Designing a nanobody against an Anaerococcus bacteriocin immunity protein

How does a binder grip a surface that is mostly charged? This largely helical site on a bacteriocin immunity protein from Anaerococcus mixes lysines, aspartates and an arginine with a few nonpolar and aromatic side chains. Charged groups are costly to pull out of water, so a binder must pair with them or pack around them.

Target sequence: MEKLNEENLDRIIDELLKDDEISTEEKKILFRYKKNYDKSFMNRVHYLKEDLSILNLEKGIAKGLNPNVFNLYRELIRQHPKTGPASIFNGLIK

Starting nanobody (VHH) sequence: EVQLLESGGGEVQPGGSLRLSCAASGFTVENYITSWYRQAPGKQREWVSHIDPLDDIGYAESVKGRFTISRDNAKNTLYLQMSSLRAEDTAVYYCARELKLYSTEGSVWGQGTLVTVKP

Predicted structure:
């Protein structure tokens, strides 16, 4: 998977937003990322991960996220593991 | 294939009302930025209104309070309710599916519908 820096993530999300097979709920989450352009990249990633995590739980076992959106979600976790509360606690974990 | 078909144009008196429709196929209107533009004779195409997937709506200053954009997701159709029409509203009206906020690059356009406000 390519590096999910700000430029690559914007491009990947643009491609997903053109795909009519992803759900309306998924499209809203991705579009919100695009509208958060006035926030820092790390905050935008944090909110995107949080929104996708909540949606993934809501869809449950029976449905899940679209495969391409799920792949993006998994890579966001792998490449940006320390966004949000984890970065606050780094000094406490040896 | 992605298509947009405008309808509802016609002749109207000043102060009158019209509702324009834009029937979409090949994509779900709720999931995209969709917009109305207009082009008066001899002028450049200008933005009129948009609605985005988060239901945020924008209007050009010249039409605020007179025009209302809406969509019917069950019919996959975008609307423009025009009221208090004036001679300067005479134009061909286009609907568009837009790829990006604040850019027409990569947009898909309809054929247009003519609105004439006669004196």

All structures here are computed, and every verdict on binding is a prediction rather than a measurement. Numbering runs sequentially along each chain, without an antibody scheme. Each variant is built from and compared with the working design, the best so far.

1. In the binder, CDR1 Tyr32 hydrogen-bonds to target Asp20 and Lys27, and CDR3 Leu99 rests against target Lys18. What does Y32S+L99D do? Result: predicted binding is reduced, and the starting design stays. The variant cannot be placed reliably. Losing the ring, the leucine or both could be responsible.

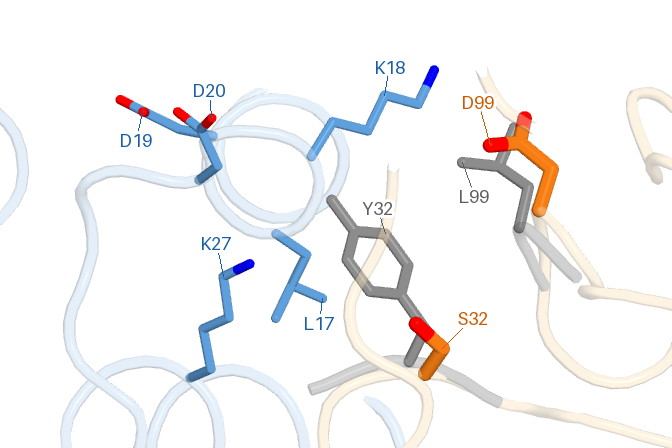
Y32S+L99D near target Lys18, Asp20 and Lys27, with old side chains gray, new ones orange and target residues blue. Each close-up shows one of several predicted models, with close polar atoms joined by dashes; the description keeps to bonds found in a majority of the models.

2. In CDR2, Pro53 meets target Phe31, while Leu54 lies against target Lys28, Phe31, Arg32 and Lys35. How does P53I+L54Q fare? Result: it underperforms in silico and is dropped. No dependable complex emerges. Polar glutamine may suit the target's ring and side-chain stems poorly, though the isoleucine could also be at fault.

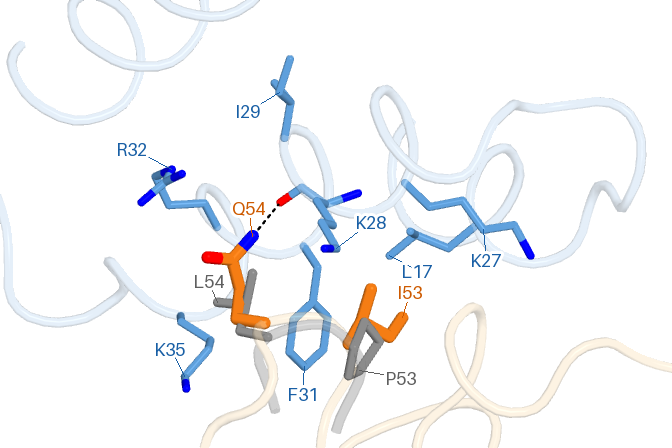
P53I+L54Q beside target Lys28, Phe31, Arg32 and Lys35.

3. Neither CDR1 Gly26 nor CDR3 Tyr102 keeps steady contact with the target. What comes of G26I+Y102H? Result: a predicted gain, and both mutations enter the working design. Ile26 only grazes target Asp20 and His102 finds no lasting partner, so the contacts do not explain the gain.

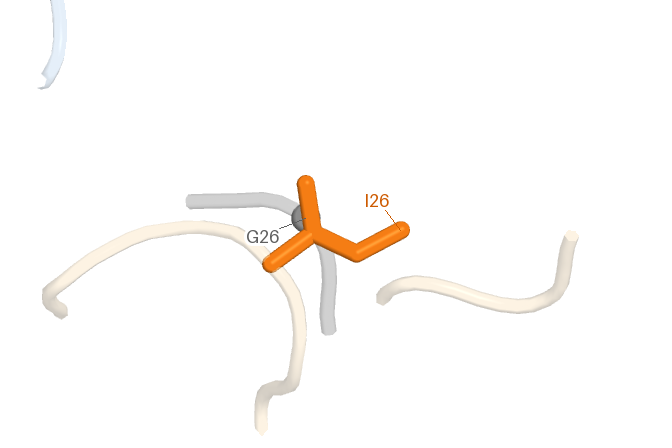
G26I, with no target residue near enough to draw.

4. CDR1 Asn31 hydrogen-bonds to target Thr24 and lies against it and Lys27, while binder Pro53 touches target Phe31. What follows from N31Q+P53L? Result: predicted binding is improved, and both are carried forward. Gln31 preserves the asparagine's contacts, Leu53 reaches target Lys27 as well as Phe31, and binder Glu30 now meets target Lys28. Broader nonpolar packing may help, but neither mutation is tested alone.

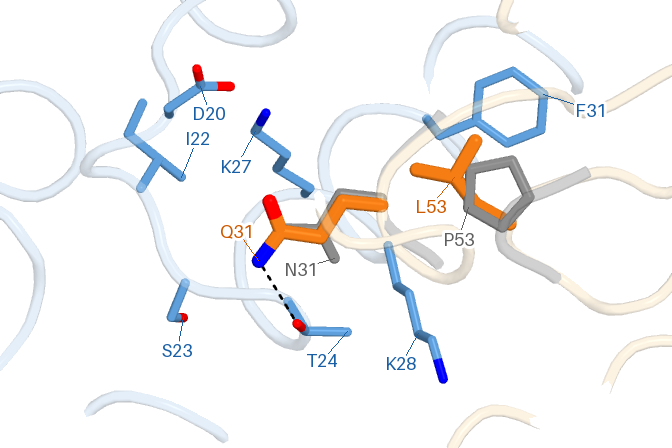
N31Q+P53L with target Thr24, Lys27, Lys28 and Phe31.

5. Binder Leu54 now contacts target Lys28, Phe31 and Arg32, whereas CDR3 Glu105 has no steady partner. How does L54W+E105Y compare? Result: a large predicted loss, and the variant is discarded. Its placement is uncertain. The bulky indole may be hard to accommodate in this version of the binder.

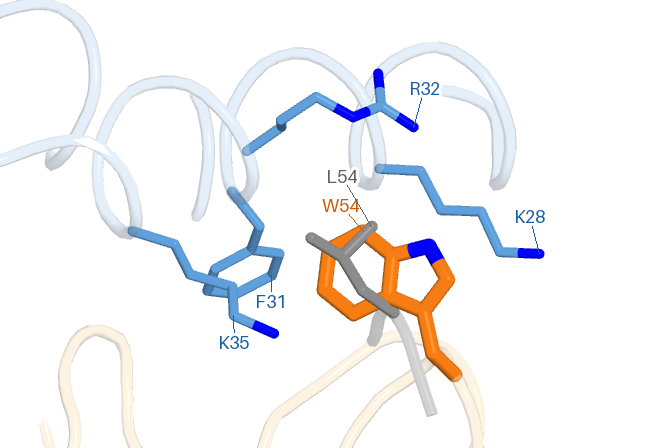
L54W among target Lys28, Phe31, Arg32 and Lys35.

6. L54W+K100N replaces the same leucine along with CDR3 Lys100, which just brushes target Asp14. What happens with this pairing? Result: it is predicted to impair binding severely and is not kept. Again there is no trustworthy structure. Suspicion falls on the shared tryptophan, at least with the rest of the binder as it stands.

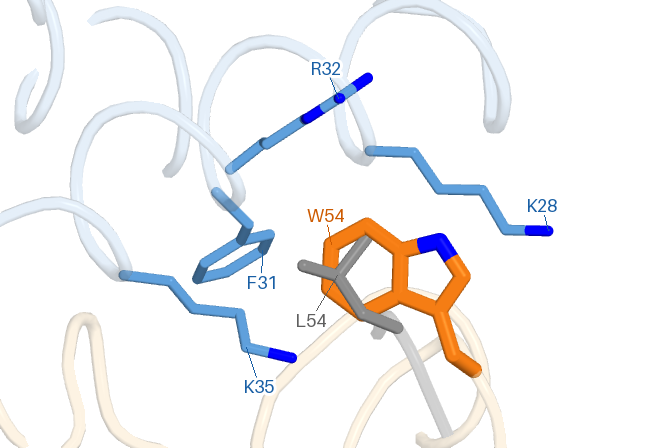
L54W facing target Lys28, Phe31, Arg32 and Lys35.

7. CDR3 Leu101 touches target Phe31 in the starting model but, like Glu105, has no steady contact in the working design. What does L101Y+E105Y bring? Result: predicted binding is essentially unchanged, so the working design stands. Tyr101 lies against target Phe31 and Tyr105 skims target Lys18. An added contact need not bring a net benefit.

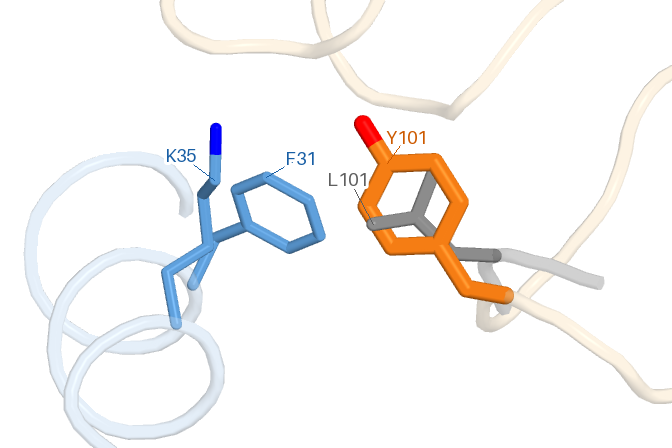
L101Y beside target Phe31 and Lys35.

8. CDR3 Glu98 also lacks a steady target partner. Where does E98L+L101Y land? Result: about level in silico, and neither mutation is adopted. Leu98 stays out of steady contact, while Tyr101 meets target Phe31 and Lys35. In this setting the ring's contacts apparently add little.

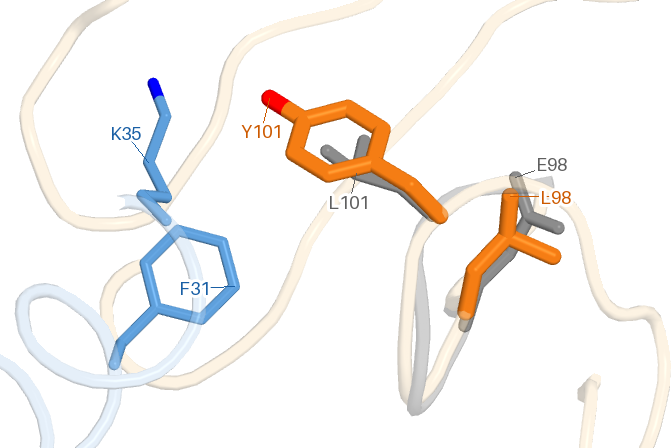
E98L+L101Y with target Phe31 and Lys35.

9. Binder Leu54 still sits against target Lys28, Phe31 and Arg32, and Leu101 remains unengaged. What does L54W+L101Y do? Result: it outperforms the working design in silico and replaces it. Trp54 keeps the leucine's partners and adds target Lys35, while Tyr101 lies against target Lys34, Lys35 and Tyr37. Binder Gln31 gains a hydrogen bond to target Lys27, and Tyr32 contacts target Leu17 and bonds to its backbone. Binder Glu30 lets go of target Thr24 and Lys28, salt bridge included. Since Trp54 accompanies large predicted losses without Tyr101, and Tyr101 appears neutral without Trp54, the rings probably cooperate, perhaps by settling around Lys35 together.

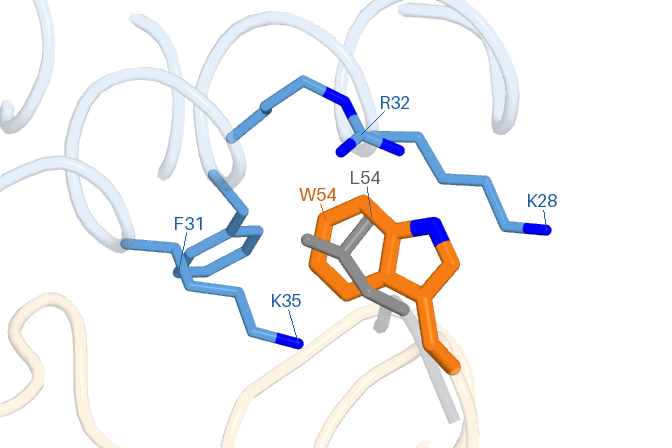
L54W against target Lys28, Phe31, Arg32 and Lys35.

10. CDR1 Phe27 lightly touches target Asp20, and CDR2 Asp56 forms a salt bridge with target Lys35. What is the effect of F27M+D56K? Result: predicted binding is sharply reduced, and the variant is set aside. Neither new residue holds a contact. The binder shifts, its Asp52 and Trp54 lose target Lys35, and its Tyr32 loses its packing against target Lys27. Reversing a charge beside a lysine is the likelier cause, although Met27 may contribute.

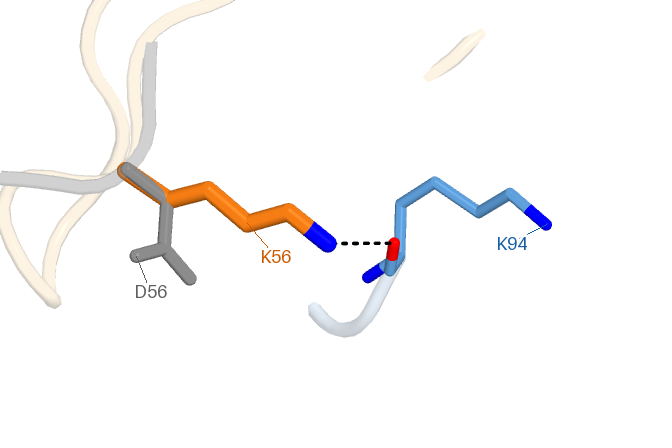
D56K with target Lys94, the old binder overlaid on the new pose.

11. CDR1 Ile33 leans on target Phe31, and binder Tyr101 spans target Lys34, Lys35 and Tyr37. How does I33P+Y101L perform? Result: it underperforms by a wide margin in silico and is dropped. The new contacts cannot be read reliably. Proline may distort the backbone, and restoring Leu101 may deprive Trp54 of its aromatic partner.

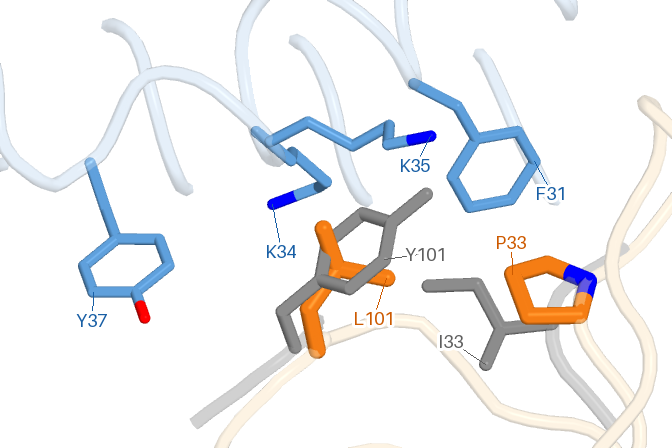
I33P+Y101L near target Phe31, Lys34, Lys35 and Tyr37.

12. Binder Leu53 now covers target Lys27, Lys28 and Phe31, and His102 rests on target Tyr37. What about L53G+H102I? Result: the predicted loss is large, so the working design stays. No clear binding arrangement is found. Glycine removes a packing side chain and may loosen CDR2, while isoleucine may fit Tyr37 less well than a flat ring does.

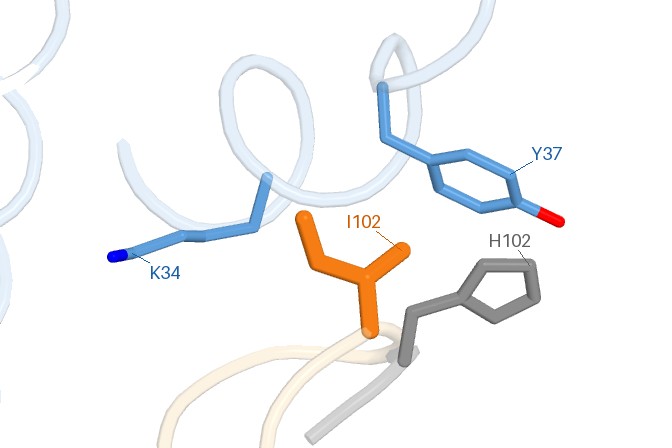
H102I with target Lys34 and Tyr37, the variant overlaid on the earlier design's pose.

13. Binder Ile26 grazes target Asp20, and Leu99 lies against target Asp14 and Lys18. How does I26L+L99D turn out? Result: it is predicted to impair binding greatly and is rejected. The complex is too uncertain to inspect. I26L is conservative, which points toward Asp99: it removes nonpolar surface and could repel target Asp14. Variant 1 fits this reading, though neither isolates L99D.

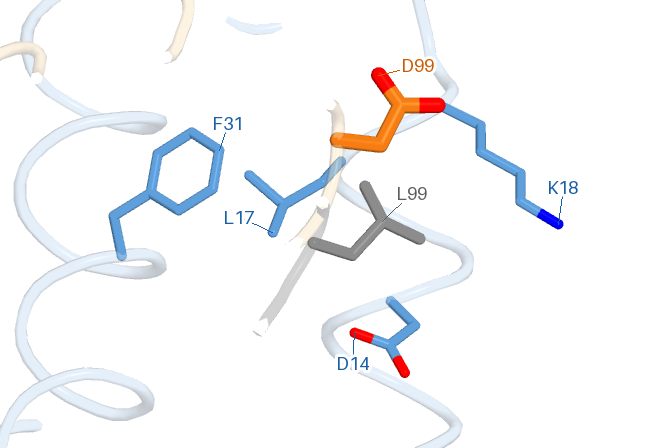
L99D among target Asp14, Leu17, Lys18 and Phe31.

14. Binder Gln31 hydrogen-bonds to target Thr24 and Lys27, and Leu53 sits against target Lys27, Lys28 and Phe31. What does Q31H+L53D yield? Result: a steep predicted loss, and neither mutation is kept. With no reliable model, the reasons are conjecture. Histidine may miss the amide's hydrogen bonds, and aspartate may be costly to bury against Phe31 despite the nearby lysines.

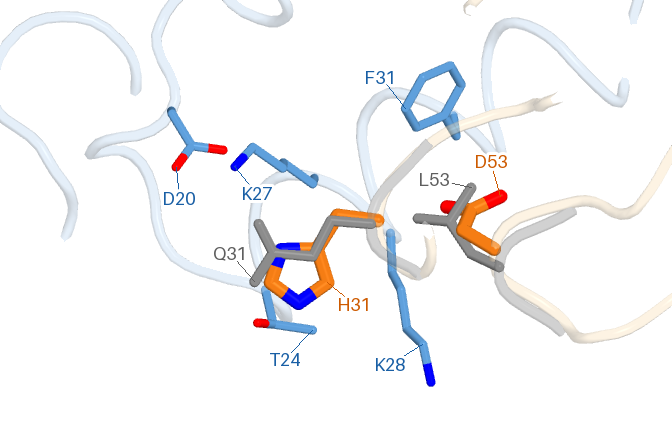
Q31H+L53D near target Thr24, Lys27, Lys28 and Phe31, the variant overlaid on the earlier design's pose.

15. Binder Tyr101 contacts target Lys34, Lys35 and Tyr37, and His102 shares Tyr37. What happens when Y101L+H102Y moves the tyrosine along by one position? Result: predicted binding is greatly reduced, and the working design holds. The variant finds no well-defined placement. Both positions revert to their starting residues, and Trp54 with Leu101 again fares poorly, although losing His102 may also matter.

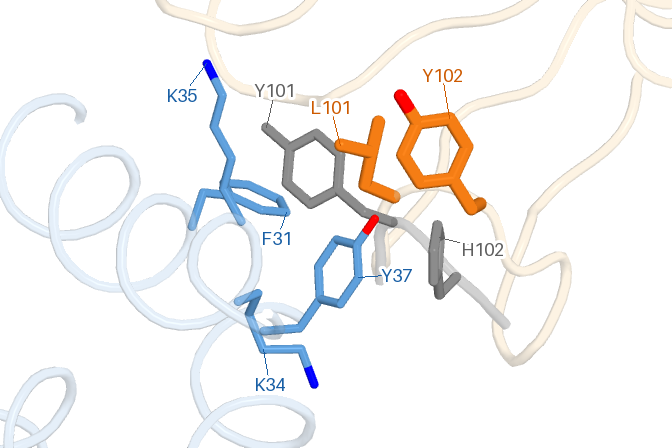
Y101L+H102Y beside target Phe31, Lys34, Lys35 and Tyr37.

16. Binder Glu98 makes glancing contact with target Phe31, while Leu99 rests on target Asp14 and Lys18. How does E98N+L99Q compare? Result: it underperforms heavily in silico and is not adopted. Asn98 still brushes Phe31. Gln99 hydrogen-bonds to the side chain and backbone of Asp14 but gives up Lys18, and binder Tyr32 loses its packing against target Leu17. The new hydrogen bonds apparently do not repay the lost packing or the removed charge.

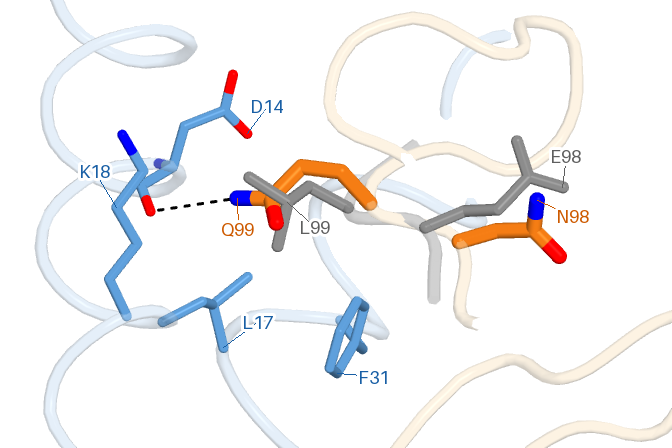
E98N+L99Q with target Asp14, Leu17, Lys18 and Phe31.

The best design is variant 9, which carries G26I+N31Q+P53L+L54W+L101Y+Y102H. It shows a large predicted gain over the start, with moderate confidence in its modelled interface.

Final sequence: EVQLLESGGGEVQPGGSLRLSCAASIFTVEQYITSWYRQAPGKQREWVSHIDLWDDIGYAESVKGRFTISRDNAKNTLYLQMSSLRAEDTAVYYCARELKYHSTEGSVWGQGTLVTVKP

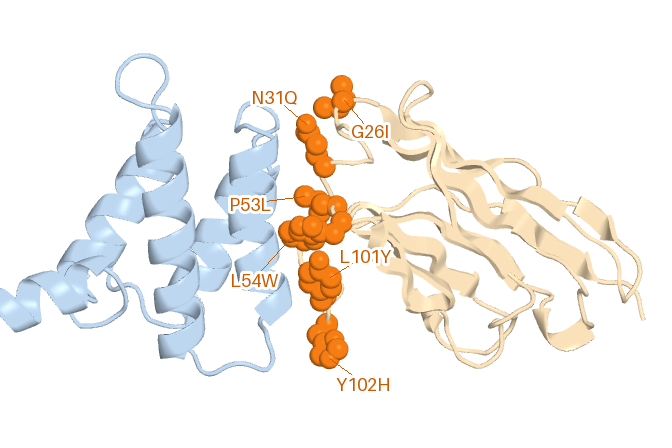
The final complex, with the target pale blue, the binder pale orange and side chains that differ from the start as orange spheres.

The predictions favor a binder that surrounds target Phe31 and the neighboring lysine stems with nonpolar and aromatic side chains: Tyr32, Ile33, Leu53 and Trp54. The tryptophan is favored only together with Tyr101, which joins His102 at target Tyr37. Binder Leu99 supplies further packing at target Asp14 and Lys18. Around these, the favored design matches polar groups: the Gln31 amide to target Thr24 and Lys27, acidic Asp52 and Asp56 to target Lys35, and basic Lys100 to target Asp10 and Asp14.

Because the mutations come in pairs, the warnings are inferences. The predictions argue against a positive charge at binder position 56, polar or acidic residues at 99, glycine or aspartate at 53, serine at 32, proline at 33, glutamine at 54, and Trp54 without Tyr101.